The target is a DUF5069 domain-containing protein from Verrucomicrobiota: MRHLGSKGSWCRVEALVPRVQCWLQVALTEFLPGFNYKYMSEIIYPRSPRETMSGWVYLPRFVDKIRLHLAGKLPPDYQHNFTKGFDGSWLQAAGVTAEQMIEVVKNSVTDGQVADWVAKNIKKSDAEKTAFRDFVLKRGTEGGEITERLNMRKKESGLEHRNDITTFVDYIDADEKRI

The starting nanobody, numbered sequentially along its chain, is: DVQLVESGGGLVQAGGSLRVSCAASGRRIKRYIFGWFRQAPGKEREFVAAIRWYDGKTYYADSVKGRFTISRDSAKNTVYLQMNSLKPEDTAVYYCAAMLSEQSDEVGDPEGYYYWGQGTQVTVSS

Predicted structure:
Amino acid sequence: MRHLGSKGSWCRVEALVPRVQCWLQVALTEFLPGFNYKYMSEIIYPRSPRETMSGWVYLPRFVDKIRLHLAGKLPPDYQHNFTKGFDGSWLQAAGVTAEQMIEVVKNSVTDGQVADWVAKNIKKSDAEKTAFRDFVLKRGTEGGEITERLNMRKKESGLEHRNDITTFVDYIDADEKRI
Amino acid sequence: DVQLVESGGGLVQAGGSLRVSCAASGRRIKRYIFGWFRQAPGKEREFVAAIRWYDGKTYYADSVKGRFTISRDSAKNTVYLQMNSLKPEDTAVYYCAAMLSEQSDEVGDPEGYYYWGQGTQVTVSS
Repeated sequence: MRHLGSKGSWCRVEALVPRVQCWLQVALTEFLPGFNYKYMSEIIYPRSPRETMSGWVYLPRFVDKIRLHLAGKLPPDYQHNFTKGFDGSWLQAAGVTAEQMIEVVKNSVTDGQVADWVAKNIKKSDAEKTAFRDFVLKRGTEGGEITERLNMRKKESGLEHRNDITTFVDYIDADEKRI
Repeated sequence: DVQLVESGGGLVQAGGSLRVSCAASGRRIKRYIFGWFRQAPGKEREFVAAIRWYDGKTYYADSVKGRFTISRDSAKNTVYLQMNSLKPEDTAVYYCAAMLSEQSDEVGDPEGYYYWGQGTQVTVSS
């Protein structure tokens, strides 16, 4: 499998712990005697939703999810939401389907190749990309049902005491231990 | 990453009671609905009961309503299934499983559950 050379991504040599392997190791230890759980290392998350590719915030994270999905290594709870939520928001803003973007990533080796395809084939203005960026980075601050959903997620993850978490992007980064 | 370990199965006479337990560990326990399913030999896995962790909302299959009670202990991260008035038809391997709480309209569908325990045998003698 390809390794992606960016900070905090699962391409890092010092942190060779694919998340799928961590979960598979727990199941295999219970059903296959001799399989040693200690050979699994820590979970590697998709990149932060704050990272940017080709002027699109969030896109590096979605690319990581696609790569994990194609390898059969996207954790089940992430698989449930795959292509939905912010993934879906990017697909809608960019004007591409999930199937199309999965194929693009499947046929690419590097982030540079994905970024080049996006730059060439997605003709959205800087203003449109900025509107998407603002939506993503402010999601959860709108009040009402959206903010209540954020508060529920914080409670579900034991983060209700964290006053620095005011957006879904903050929540994802805290839940995945980047902040 | 949720790990589920069932315990408390055994042999019991019809009309008796038994409590099975599911110890949950891992990250984000509060995000999940925890369900009990059962599978008798030669049959498909069937929904029994579920509980949504963060607010305690419960769900029951019609076949067990009034006889079975699902509960949780937040201090121990453990889900319980109290089974009363047991019948020979309740004989099965009982499995604990977990799904995301936002999927609550799918609570009876085993394919919506991402994490499964290895099961505990409950046998009700006639």

All structures and binding effects described here come from computational prediction, and none has been measured at the bench.

## Variant 1: positions 30 and 106

The binder gets arginine in place of Lys30 in CDR1 and glycine in place of Glu106 in CDR3. The starting design has no reliable pose, so neither old residue has assignable contacts. Introduced into this binder, the pair is a neutral change for predicted binding. The pose remains uncertain, and the starting design stays the parent sequence.

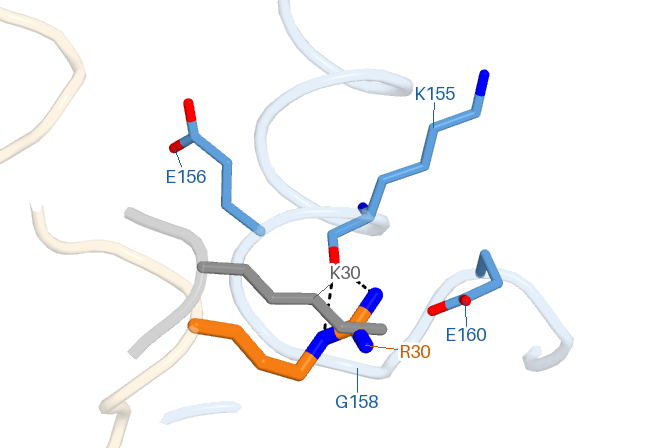
Arginine in place of Lys30 is shown with target Lys155 and Glu160, with the old side chain gray, the new one orange and target residues blue. The close-ups each come from a single predicted structure, whose polar contacts are dashed; the text counts only contacts that most of the models share.

## Variant 2: position 27

Alanine in place of Arg27 trims a charged CDR1 side chain whose partners are still undefined. With this substitution, predicted affinity stays about where it was. There is again no dependable pose to interpret, and the parent sequence keeps arginine.

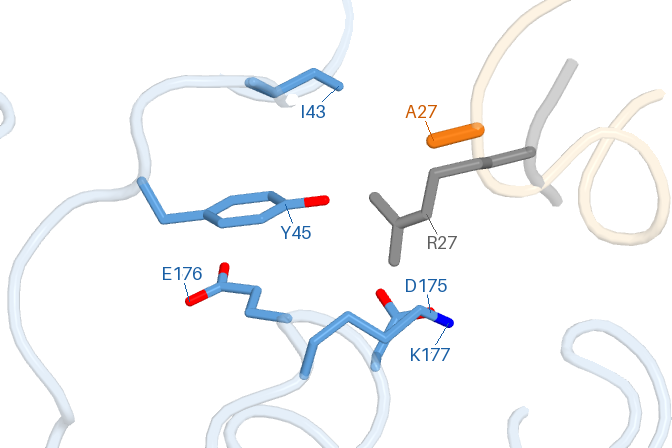
Alanine in place of Arg27 is shown with target Ile43, Tyr45 and Asp175.

## Variant 3: positions 28 and 31

Serine in place of Arg28 and glutamine in place of Arg31 remove two CDR1 charges, neither with established contacts. Introducing them is expected to lower binding. Positive charge may matter in this loop, but no trustworthy pose shows why.

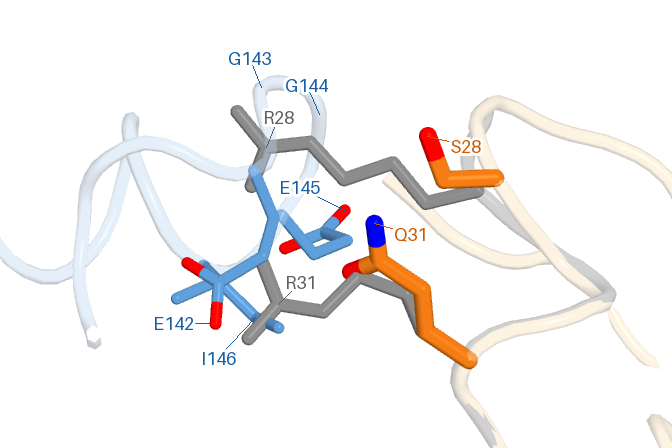
Serine in place of Arg28 and glutamine in place of Arg31 appear with target Glu142 through Ile146, the old binder overlaid on the new pose.

## Variant 4: position 28

Here the only change is asparagine in place of Arg28, whose partners remain unknown. Basically, it pushes predicted binding downward. The pose is still unresolved, but the result suggests that a shorter, neutral amide cannot stand in for this arginine.

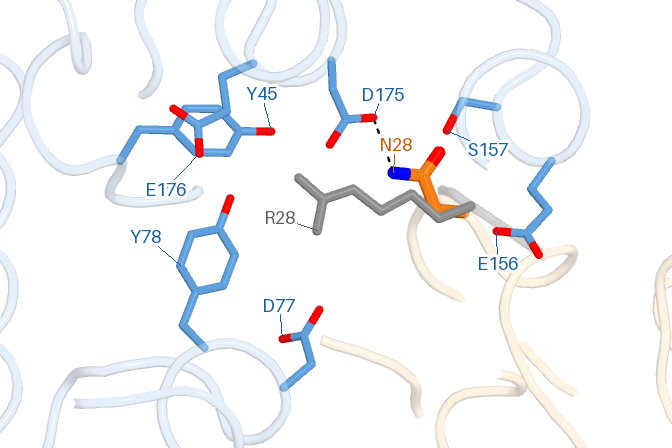
Asparagine in place of Arg28 is shown with target Asp77, Tyr78 and Asp175.

## Variant 5: positions 30 and 114

This variant combines arginine in place of Lys30 with tryptophan in place of Tyr114 in CDR3, neither old residue having defined contacts. Judged against the parent sequence, the pair confers improved predicted binding, and both are carried forward.

A credible pose now emerges. Arg30 hydrogen-bonds to the backbone of target Lys155 and forms a salt bridge with target Glu160, while Trp114 rests against target Pro76, Asp77 and His80. Arginine's reach and tryptophan's broader ring could both help, but their contributions are not separated here.

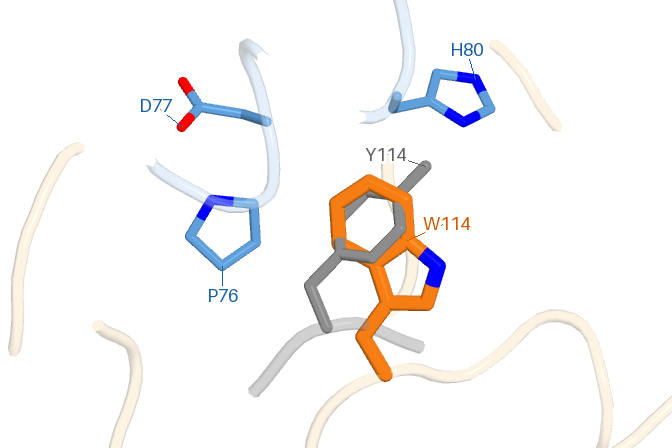
Tryptophan in place of Tyr114 is shown with target Pro76, Asp77 and His80.

## Variant 6: positions 54 and 102

Next come isoleucine in place of Tyr54 in CDR2 and serine in place of Glu102 in CDR3. Tyr54 lies against target Met152 and Glu156, while Glu102 hydrogen-bonds to target His80 and Asn81 and pairs with target Arg153. In this binder, the combination is a setback for predicted binding. The pose becomes uncertain. Losing the flat ring, the acidic group or both could be responsible.

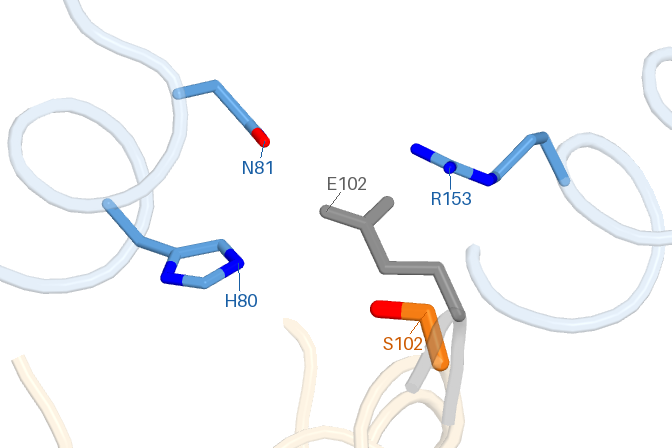
Serine in place of Glu102 is shown with target His80, Asn81 and Arg153.

## Variant 7: positions 28 and 31

The substitutions are serine in place of Arg28 and asparagine in place of Arg31. Arg28 forms salt bridges with target Asp77 and Asp175, and both leans on and hydrogen-bonds to target Tyr78. Arg31 pairs with target Asp77 and touches target Glu156, but sits near the target's positive Arg153.

With both replaced, predicted affinity falls sharply. No convincing pose survives, probably because short, neutral side chains cannot replace the salt bridges to this acidic patch.

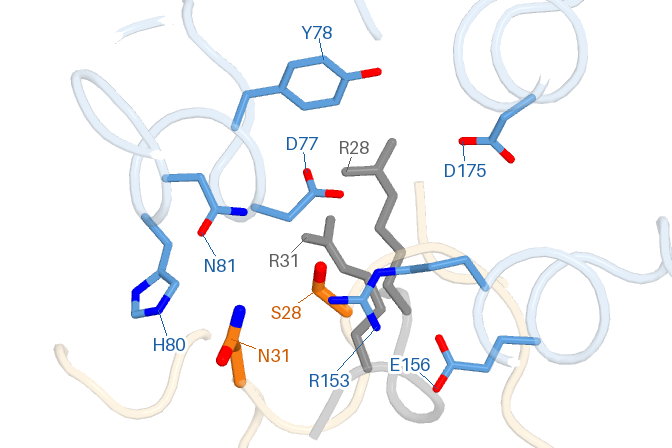
Serine in place of Arg28 and asparagine in place of Arg31 appear with target Asp77, Tyr78, Arg153 and Asp175.

## Variant 8: positions 30 and 114

Leucine in place of Arg30 changes the partner of target Lys155 and Glu160, and tyrosine in place of Trp114 changes the ring over target Pro76, Asp77 and His80. Introducing the two is predicted to lower binding. New contacts cannot be assigned. Leucine cannot form a salt bridge and tyrosine covers less surface, so either may contribute.

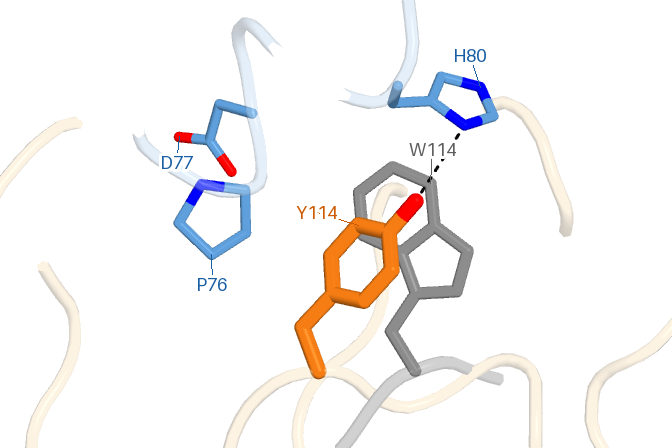
Tyrosine in place of Trp114 is shown with target Pro76, Asp77 and His80.

## Variant 9: position 54

Serine in place of Tyr54 keeps a hydroxyl but removes the ring lying against target Met152 and Glu156. Basically, this pushes modelled binding downward. The binder no longer has a settled placement, which suggests that the ring's packing matters more than simply having a hydroxyl.

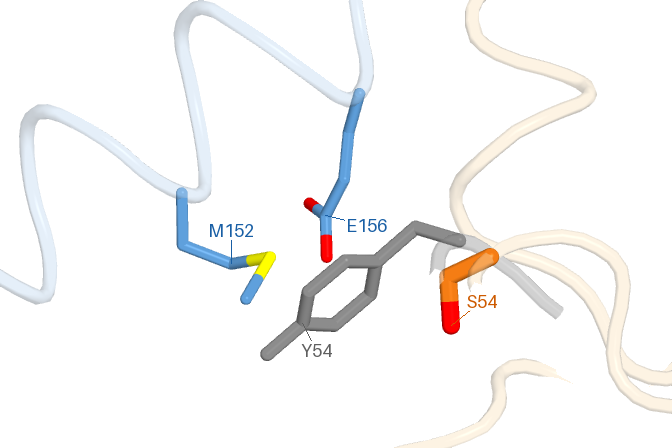
Serine in place of Tyr54 is shown with target Met152 and Glu156.

## Variant 10: position 28

Glycine in place of Arg28 deletes the side chain engaging target Asp77, Tyr78 and Asp175. Judged against the parent sequence, it confers greatly diminished predicted binding, and no reliable pose remains. Together with the asparagine result, this points to Arg28 as an anchor, although glycine may also loosen the loop.

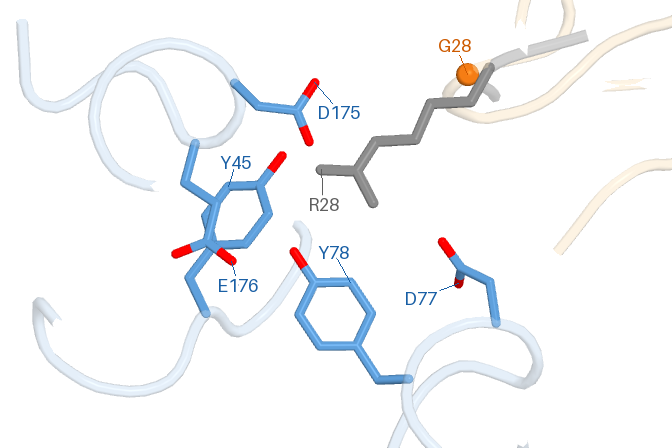
Glycine in place of Arg28 is shown with target Asp77, Tyr78 and Asp175.

## Variant 11: position 31

Lysine in place of Arg31 keeps the charge of a residue that pairs with target Asp77, touches target Glu156 and sits near target Arg153. Introduced into this binder, it is a large improvement for predicted binding, and it joins the parent sequence.

Lys31 forms a salt bridge with target Asp175 and a hydrogen bond to target Tyr171. Elsewhere, binder Arg30 gains contact with target Ser157 and Gly158, and binder Leu100 loses contact with target His80. Lysine's compact charged tip probably finds a better site while escaping repulsion from target Arg153.

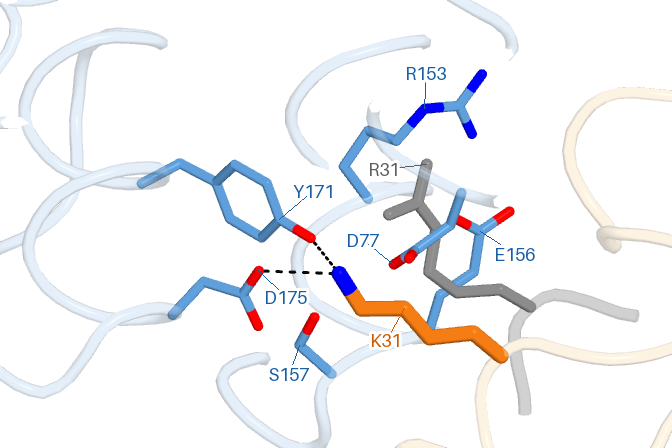
Lysine in place of Arg31 is shown with target Asp77, Arg153, Tyr171 and Asp175.

## Variant 12: positions 54 and 100

Aspartate in place of Tyr54 comes with methionine in place of Leu100 in CDR3. The tyrosine now lies along target Met152, Lys155 and Glu156, and the leucine touches target Asp77. With this pair, predicted affinity falls steeply, and the pose is unclear. A short acid near target Glu156 could lose packing and add repulsion, though methionine may share the blame.

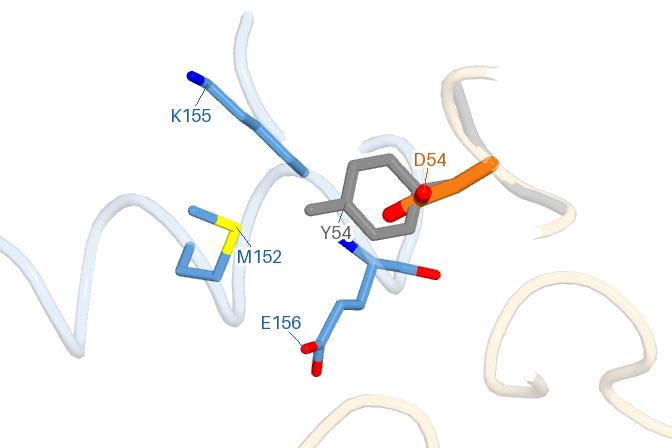
Aspartate in place of Tyr54 appears with target Met152, Lys155 and Glu156, the variant overlaid on the earlier design's pose.

## Variant 13: positions 54 and 115

Phenylalanine goes in place of both Tyr54, which contacts target Met152, Lys155 and Glu156, and Tyr115 in CDR3, which contacts target Pro76. Introducing these substitutions is expected to raise binding, and both are kept. Each ring retains the same partners, so the contacts do not explain the gain. The hydroxyls appear dispensable, but neither substitution can be credited alone.

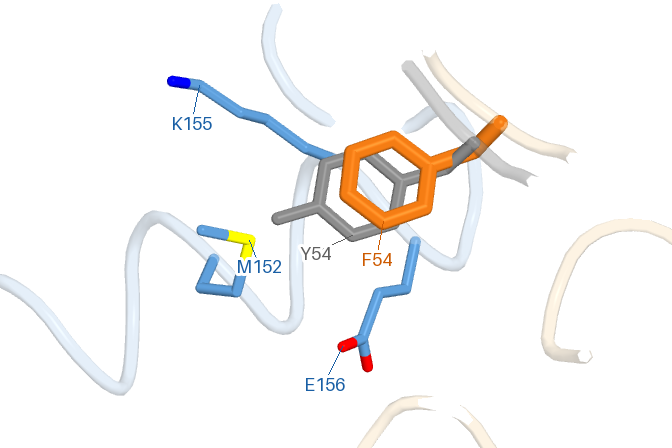
Phenylalanine in place of Tyr54 is shown with target Met152, Lys155 and Glu156.

## Variant 14: positions 54 and 111

Glutamate in place of Phe54 replaces the ring on target Met152, Lys155 and Glu156, while proline in place of Glu111 alters a CDR3 residue with no consistent target contact. Basically, the pair pushes predicted binding far downward, leaving no dependable pose. An acid at position 54 again looks unsuitable, but proline could also distort CDR3.

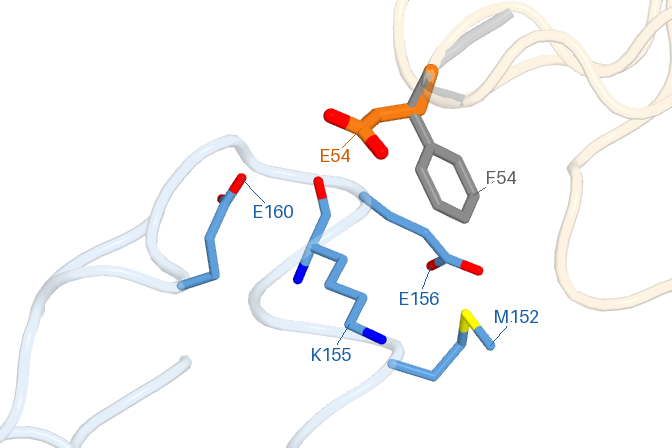
Glutamate in place of Phe54 appears with target Met152, Lys155, Glu156 and Glu160, the variant overlaid on the earlier design's pose.

## Variant 15: position 30

Glycine in place of Arg30 removes a side chain that meets the target at Glu156, Glu160 and the Lys155 backbone. Judged against the parent sequence, it confers diminished predicted binding.

Gly30 only grazes target Glu156. Binder Lys31 also loses its salt bridge to target Asp175, although binder Glu102 gains a hydrogen bond to target His80 and no longer sits close to target Glu156. Arg30 probably both grips the target and helps position its neighbor.

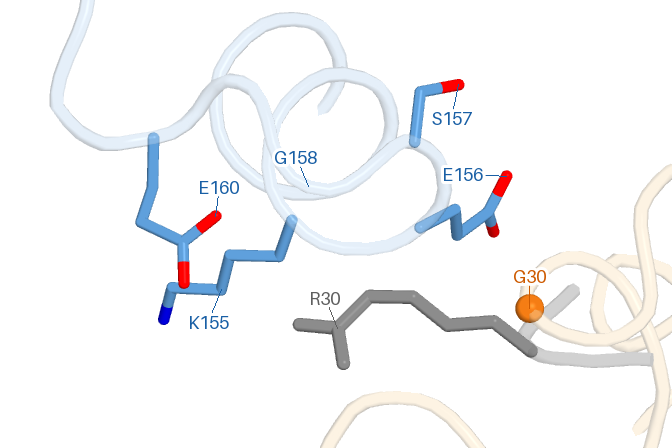
Glycine in place of Arg30 is shown with target Lys155, Glu156 and Glu160.

## Variant 16: positions 27 and 100

Serine in place of Arg27 accompanies lysine in place of Leu100. Arg27 touches target Ile43 and forms a salt bridge with target Asp77, which Leu100 also contacts. Introduced into this binder, the pair is a major setback for predicted binding.

Ser27 still touches target Ile43, and Lys100 rests on target Asp77 without replacing the lost salt bridge. Binder Arg28 gains packing against that aspartate but loses its hydrogen bond to the target's Asp175 backbone. The links from binder Arg30 to target Glu160 and from binder Ser101 to target Glu156 also disappear. The polar network seems broadly disturbed, and either substitution could be the cause.

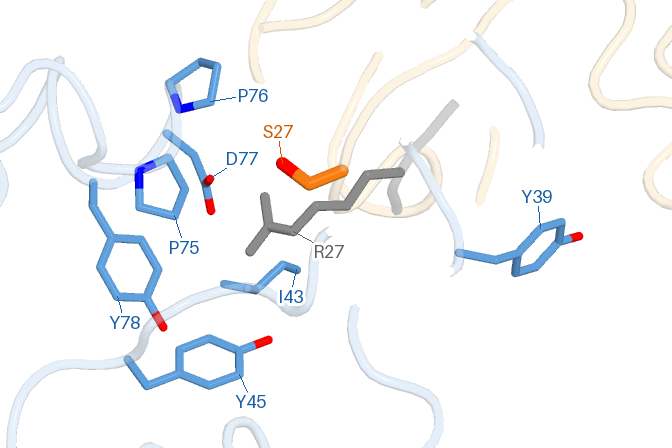
Serine in place of Arg27 is shown with target Ile43 and Asp77.

## What the predictions favor

The best design overall is variant 13, with far better predicted binding than the start: DVQLVESGGGLVQAGGSLRVSCAASGRRIRKYIFGWFRQAPGKEREFVAAIRWFDGKTYYADSVKGRFTISRDSAKNTVYLQMNSLKPEDTAVYYCAAMLSEQSDEVGDPEGYWFWGQGTQVTVSS

It carries Arg30, Lys31, Phe54, Trp114 and Phe115, and its interface is modelled with moderate confidence.

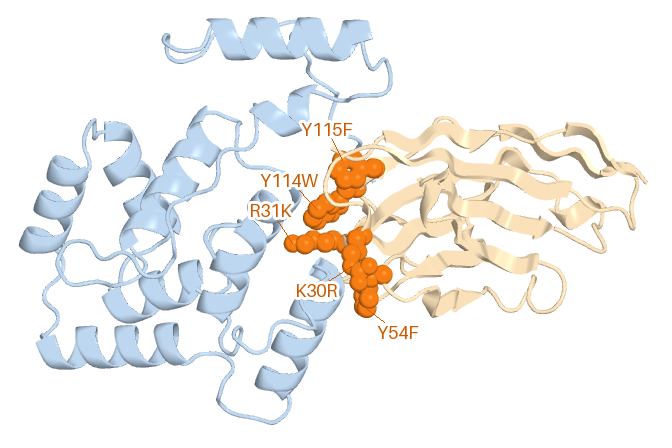
The final complex shows the target in pale blue and the binder in pale orange, with side chains that differ from the start as orange spheres.

The predictions favor a positive CDR1 facing the target's acidic Asp77, Glu160 and Asp175. That means arginine at binder positions 28 and 30, and lysine over arginine at 31. Binder Arg27 also reaches target Asp77, though its individual importance is less certain.

They also favor aromatic rings, with Phe54 along the target helix bearing Met152, Lys155 and Glu156, and Trp114 and Phe115 around target Pro76. In CDR3, leucine at 100 against target Asp77 and glutamate at 102 opposite target Arg153 are sensible to keep, although both are tested only in paired substitutions.

The changes to avoid, on these predictions, are small or neutral replacements for the CDR1 charges, above all at position 28, and small or acidic side chains at position 54.